The target was a bacterial four helix bundle protein, possibly a single domain of it.

Target sequence: MEQKKFNLEERLIEFCVLALEAIEELPNTKVGKYFEDQIMRSCSSPALNYGEAQAAESRKDFIHKMKIILKELRETSISFKILSRKGVLNTDKSKATMQEVGELIAIFTKSIETAEKNS

Starting minibinder sequence: QPSPEPSRLAEAYFALAEEQRSPAIKEWLLEVALEFISDSKRGGDLDDEEREVLRDIYRAAEQALRRLRRARRRRQ

Structure prediction before any mutation:
């Protein structure tokens, strides 16, 4: 029975750090360098876009910004799935990253759906 | 990939609402959060612990909404 103050911005930042730590295990190969660069962009983009969403002044603008975040989370998730299937990245941190991004995708998907219904 | 528990979603949505700068957006999202929590409780498949957490989040969101509405009335 713990009541902790939940901070979504901080959770997105912590997700980014977790993802960045997970890709440290990527090999120094063409595939590894490609996905390192891609994931660095897509895993950091949600936190950065969330900062912009906090400045939104209309419901439409807010929902638009949330959809961008969701797109980047999905891109990150797929990148990790590809690396897992290829057998290039299968560590405790990569598994934790895949679990967390799945939860974040669910949060943003439901939040956007509910907000759209009420807009 | 299993869906997060309703309480986890509710916590995230309340945080989302509270973290916005615009009072109008905050008010709208607090109303949305309350609706989400109410719908989750009507689902009927929650254990007692989950229901208690949802009730606590609902009360917090309701209090935040009341405070925000009072503050906006004083400005008008």
């Amino acid at each position: 029975m713990e009541q902790k103050k939940f901070n979504l911005e901080e959770r997105l930042i912590e997700f980014c750090v977790l993802a960045l730590e997970a890709i440290e295990e990527l090999p120094n190969t063409k595939v590894g360098k490609y996905f390192e660069d891609q994931i660095m962009r897509s895993c950091s983009s949600p936190a950065l876009n969330y900062g912009e969403a906090q400045a939104a002044e209309s419901r439409k603008d807010f929902i638009h910004k949330m959809k961008i975040i969701l797109k980047e989370l999905r891109e990150t998730s797929i990148s990790f799935k590809i690396l897992s299937r290829k057998g290039v990245l299968n560590t405790d941190k990569s598994k934790a990253t895949m679990q967390e991004v799945g939860e974040l995708i669910a949060i943003f998907t439901k939040s956007i759906e509910t907000a759209e219904k009420n807009s | 990939q299993p869906s997060p528990e309703p309480s986890r979603l509710a916590e995230a949505y309340f945080a989302l609402a509270e973290e916005q700068r615009s009072p109008a957006i905050k008010e709208w999202l607090l109303e949305v959060a309350l609706e989400f929590i109410s719908d989750s409780k009507r689902g009927g498949d929650l254990d007692d612990e989950e229901r208690e957490v949802l009730r606590d989040i609902y009360r917090a969101a309701e209090q935040a909404l009341r405070r925000l509405r009072r503050a906006r009335r004083r400005r008008q």

All structures and binding effects reported here were computed rather than measured.

## Mutant 1

Trp28Phe was marked by a large fall in predicted affinity. In the binder's second helix, Trp28 had packed against the target's Arg59, Phe62, Ile63, Ala115 and Ser119 and hydrogen-bonded to the Asn118 backbone. The mutant could not be placed reliably, so any explanation is inferential, but phenylalanine is smaller and lacks the indole's hydrogen-bond donor.

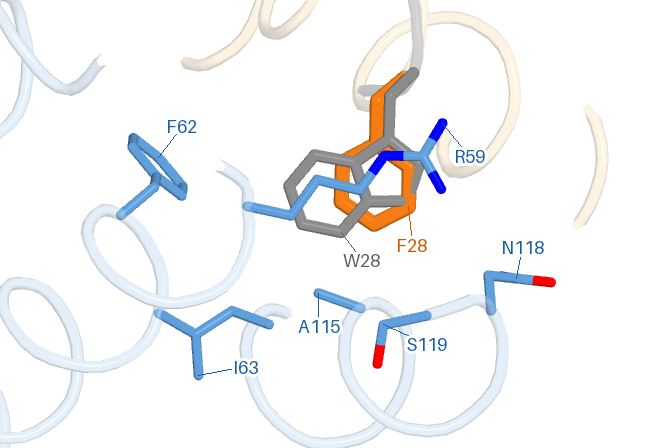
Trp28Phe beside target Arg59, Phe62, Ile63 and Asn118, with the old side chain gray, the new one orange and target residues blue. In every panel, a dashed line is a polar contact in that particular model; a bond that most other predictions lack is treated as absent in the text.

## Mutant 2

Predicted binding by the Leu16Ile variant resembled that of the incumbent, still the starting design. Leu16, in the first helix, had met a largely hydrophobic target patch of Leu8, Tyr50, Phe62 and Met66. Isoleucine retained Leu8 and Phe62, while binder Glu18 gained a salt bridge to target Lys5. An equally large hydrophobic residue apparently sufficed, but the replacement was not kept.

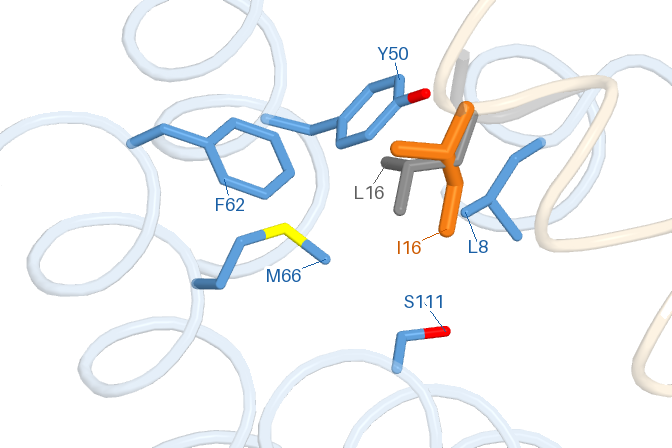
Leu16Ile with target Leu8, Tyr50, Phe62 and Met66.

## Mutant 3

If Glu11Gly/Arg21Lys/Phe36Trp were made, modelled binding would probably be little affected. Glycine in the first helix largely gave up contact with target Phe6, whereas tryptophan in the second reached Thr114 as well as Lys110. In the intervening loop, lysine preserved arginine's packing and backbone-to-backbone hydrogen bond with target Gln54. Gains and losses may have cancelled, and the incumbent remained.

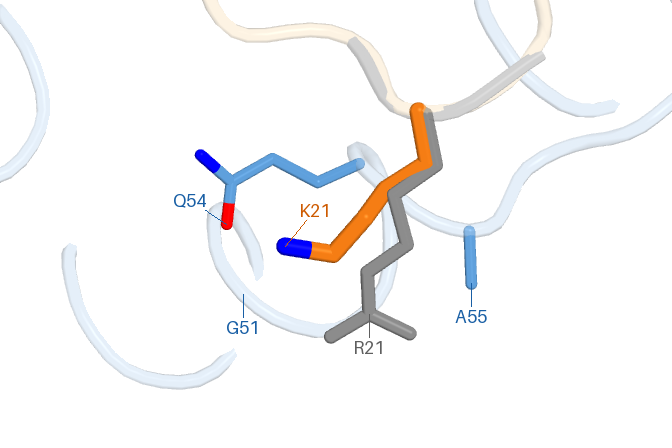
Arg21Lys with target Gly51, Gln54 and Ala55.

## Mutant 4

Leu16Ala registered a decline in predicted affinity. Alanine only grazed target Tyr50 and Phe62 and no longer reached Leu8 or Met66. Given the tolerance of isoleucine, a methyl group was probably too small to cover this patch.

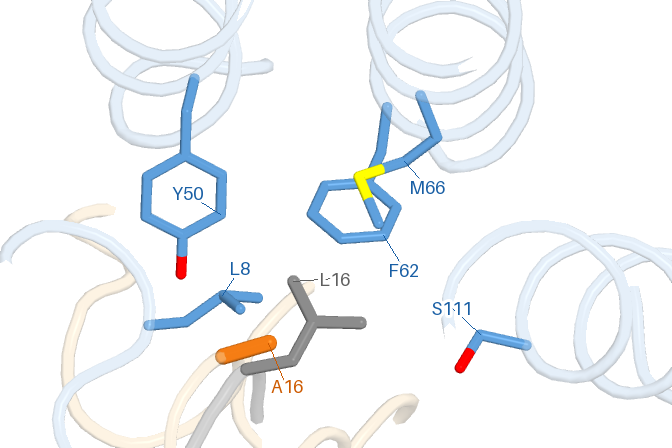
Leu16Ala with target Leu8, Tyr50, Phe62 and Met66.

## Mutant 5

Predicted binding by the Tyr13Met variant far surpassed that of the incumbent. Tyr13, in the first helix, had packed against target Ser111 and hydrogen-bonded to its backbone. Methionine gave up that bond but lay against both Lys110 and Ser111. A flexible, nonpolar chain may fit this helical surface better than a rigid ring, although the contacts hardly explained the size of the gain. This mutant became the incumbent.

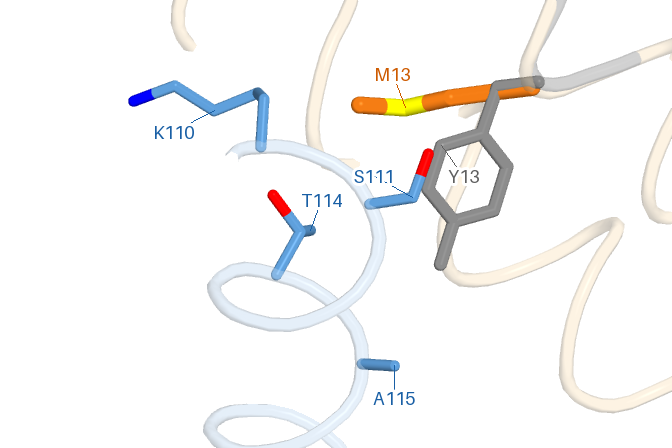
Tyr13Met with target Lys110, Ser111, Thr114 and Ala115.

## Mutant 6

If Arg21Phe were made in this design, modelled binding would probably be severely compromised. No dependable arrangement of the complex emerged. Arg21 had packed against target Gln54 and bonded to it through the backbone, which phenylalanine could in principle also do, so the contacts left the loss unexplained.

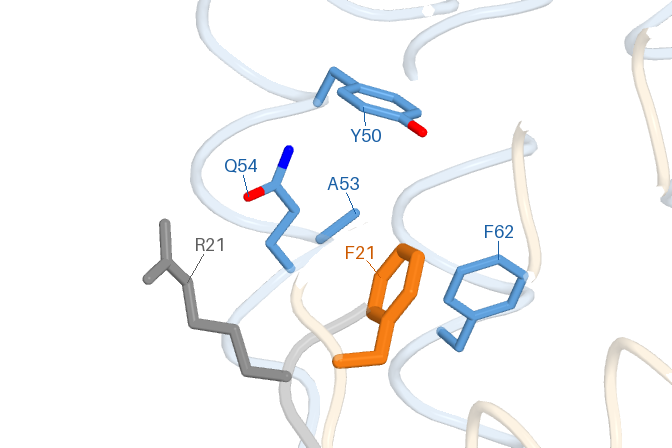
Arg21Phe with target Tyr50, Ala53, Gln54 and Phe62.

## Mutant 7

Glu11Arg/Gln20Ile/Trp28Phe showed a steep drop in predicted affinity. Arg11 still touched target Phe6, and Ile20 in the loop kept glutamine's packing with Gln54 and Phe62. Phe28, however, lost Phe62, Ile63 and the hydrogen bond to Asn118. The first mutant made Trp28Phe the likeliest cause, without clearing the other replacements.

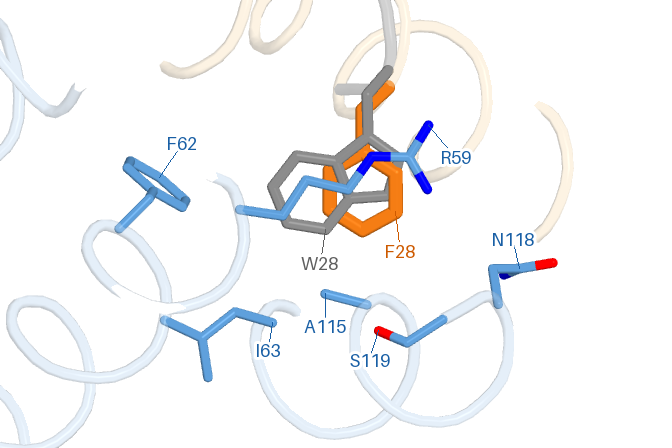
Trp28Phe with target Arg59, Phe62, Ala115 and Asn118.

## Mutant 8

Predicted binding by the Ala15Leu/Ser22Asn/Glu35Ala variant exceeded that of the incumbent. In the first helix, the longer leucine extended alanine's contact with target Phe6 to Asn7. In the loop, asparagine hydrogen-bonded to the backbone of target Ala56, which serine had scarcely reached. Ala35, in the second helix, surrendered glutamate's hydrogen bond to Asn118. The added packing and loop bond may have outweighed that loss, though no replacement could be credited individually. All three were carried forward in the new incumbent.

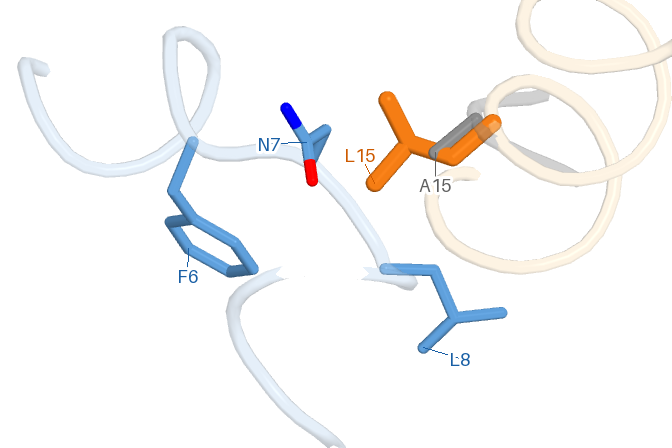
Ala15Leu with target Phe6, Asn7 and Leu8.

## Mutant 9

If Pro4Met/Arg21Phe/Trp28Phe were made, computed binding would probably be greatly weakened. Pro4, in the amino-terminal loop, had rested on target Ala106, and the other original residues had engaged Gln54 and the site around Phe62. The new complex was too uncertain for contacts to be assigned. Both phenylalanine replacements had already fared badly alone, so little was learned about methionine.

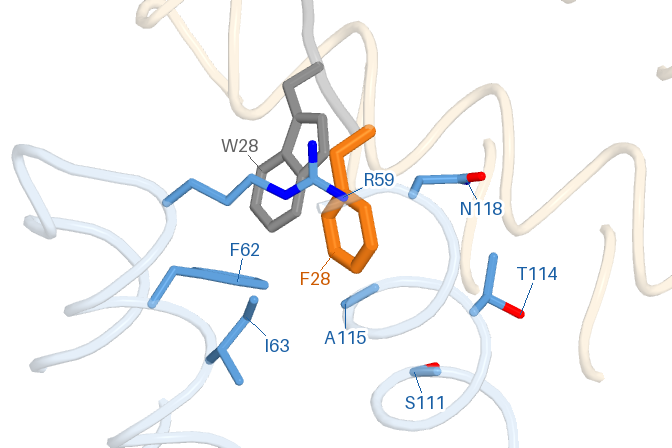
Trp28Phe with target Arg59, Phe62, Ile63 and Asn118.

## Mutant 10

Pro2Ser/Trp28Phe/Phe36Ala brought a large reduction in predicted affinity. Ser2 merely brushed target Gln99 and Gly102, where proline had made no lasting contact. Phe28 lost Phe62, Ser119 and the Asn118 bond, and Ala36 retained little of the packing against Lys110. Shrinking both aromatic residues plausibly loosened the second helix's hold.

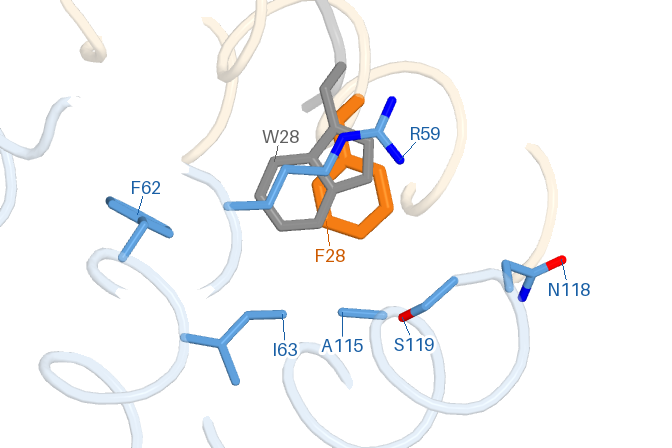
Trp28Phe with target Arg59, Ile63, Ala115 and Asn118.

## Mutant 11

Predicted binding by the Pro2Ser/Trp28Phe/Leu29Phe variant trailed far behind that of the incumbent. The binder shifted on the target, with Ser2 remaining peripheral. Phe28 reached Met66 and Ser111 but lost Arg59, Ser119 and the Asn118 bond, while neighbouring Phe29 added Leu8 to leucine's contact with Phe62. Binder Leu9 and Met13 both left target Lys110, suggesting that the new packing came at the first helix's expense.

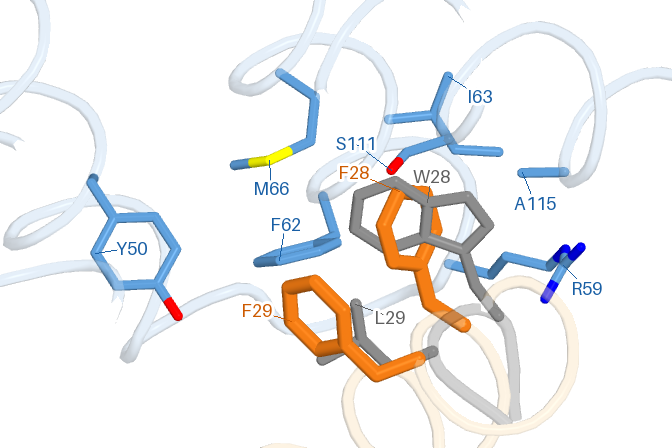
Trp28Phe/Leu29Phe with target Phe62, Ile63, Met66 and Ser111, the old binder laid onto the new pose.

## Mutant 12

If Trp28Phe alone were made in this incumbent, modelled binding would probably be impaired. The penalty was milder than in the starting design, and contacts could now be examined. Phenylalanine kept target Arg59 and Ala115 but lost Phe62, Ile63, Ser119 and the Asn118 bond. This supported the inference that tryptophan's breadth and ring NH together suited the site.

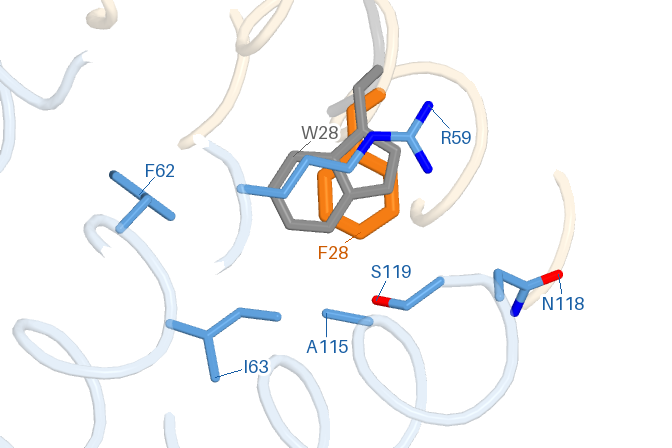
Trp28Phe with target Arg59, Phe62, Ile63 and Ala115.

## Mutant 13

Glu19Phe/Gln20Gly/Val53Glu was accompanied by lower predicted affinity. Glu19, ending the first helix, had hydrogen-bonded to target Tyr50 and the backbones of Leu8 and Glu9. Phenylalanine packed against Glu9, Tyr50, Gly51 and Gln54, but kept only the bond made by its own backbone to Gln54. Gly20 lost glutamine's bond to the Ala53 backbone, and position 53, in the binder's third helix, made no persistent contact with either side chain. The lost polar network was a plausible cause, though no replacement was isolated.

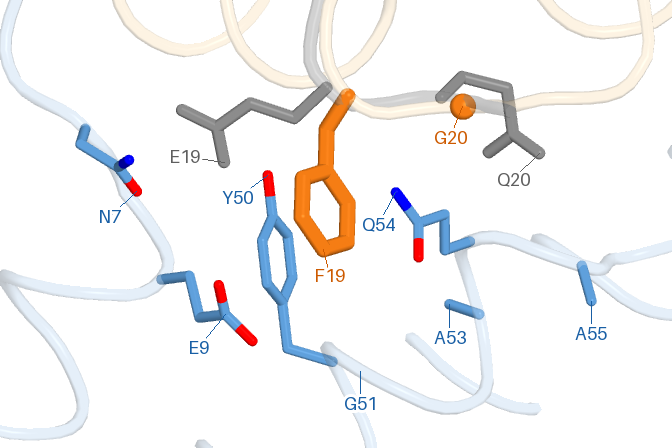
Glu19Phe/Gln20Gly with target Glu9, Tyr50, Ala53 and Gln54.

## Mutant 14

Predicted binding by the Arg21Phe variant was comparable to that of the incumbent. Phenylalanine preserved the backbone bond and packing with target Gln54 and also touched Ala55. The contrast with the sixth mutant implied a dependence on context. Asn22 might have steadied the loop, but this was not tested. Arginine was retained.

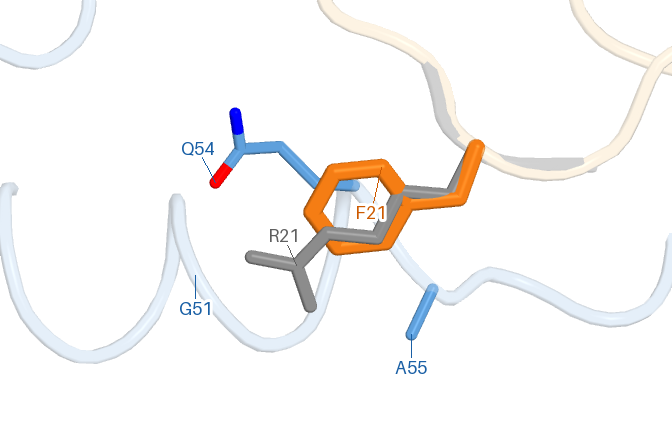
Arg21Phe with target Gly51, Gln54 and Ala55.

## Mutant 15

If Leu16Ile were made in this incumbent, computed binding would probably be essentially unchanged. Isoleucine kept target Leu8 and Tyr50 and exchanged Met66 for Phe62, while the hydrogen bonds from binder Glu19 to Gln54 and from Asn22 to Ala56 lapsed. Hydrophobic bulk again seemed to matter more than branching, and leucine stayed.

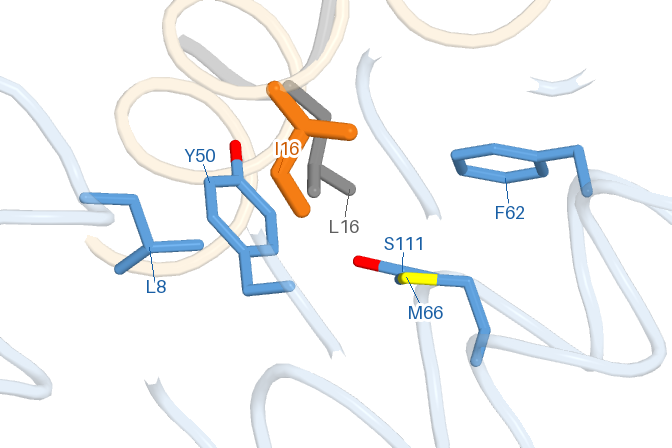
Leu16Ile with target Leu8, Tyr50, Phe62 and Met66.

## Mutant 16

Pro2Ser left predicted affinity about level and was not adopted. Neither residue at this amino-terminal position made sustained contact with the target. Its neutrality suggested that the other replacements accounted for the losses in the tenth and eleventh mutants.

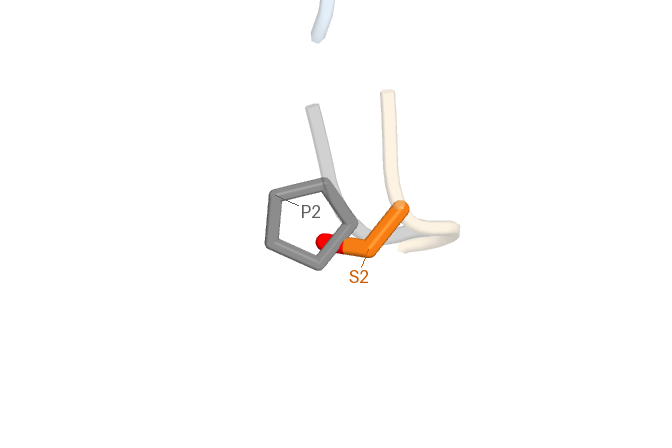
Pro2Ser, with no target residue close enough to be drawn.

## Requirements of the target

The best design overall was the eighth mutant, which carried Tyr13Met/Ala15Leu/Ser22Asn/Glu35Ala. Its interface was modelled with confidence, and its predicted binding far exceeded that of the starting design.

Final sequence: QPSPEPSRLAEAMFLLAEEQRNPAIKEWLLEVALAFISDSKRGGDLDDEEREVLRDIYRAAEQALRRLRRARRRRQ

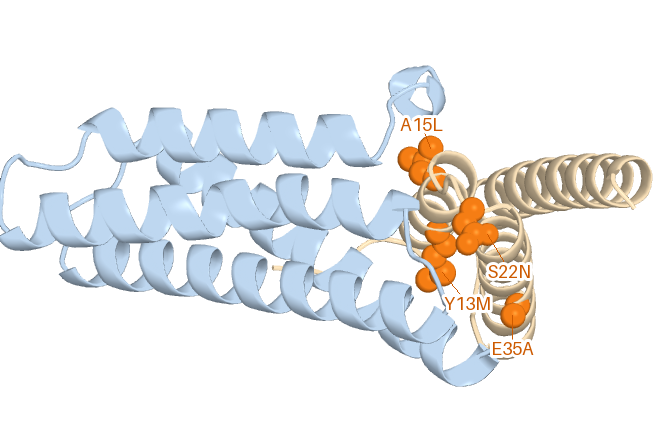
The final complex, with the target pale blue, the binder pale orange and side chains that differ from the start shown as orange spheres.

The predictions favored a hydrophobic centre bordered by hydrogen bonds to the target's backbone. On the binder, they favored tryptophan at 28, spanning target Arg59, Phe62, Ile63 and Ala115 and bonding to Asn118. They preferred methionine to tyrosine at 13, against Lys110, Ser111 and Thr114, and leucine or isoleucine at 16, over the patch around Leu8 and Tyr50. Binder Leu9, Ala12, Ile25 and Val32 added nonpolar packing but were never varied.

Evidence from combined replacements was less certain. It favored Leu15 against target Phe6 and Asn7, an aromatic residue at 36 against Lys110, and polar Glu19, Gln20 and Asn22, which could bond to the backbones of Leu8 and Glu9, Ala53 and Ala56, respectively. Position 21 bonded to Gln54 through its backbone and accepted arginine or lysine, but phenylalanine in only one of the backgrounds where it was tried alone. The predictions argued most consistently against phenylalanine at 28, and also against alanine at 16 and removing the polar side chains at 19 and 20 together.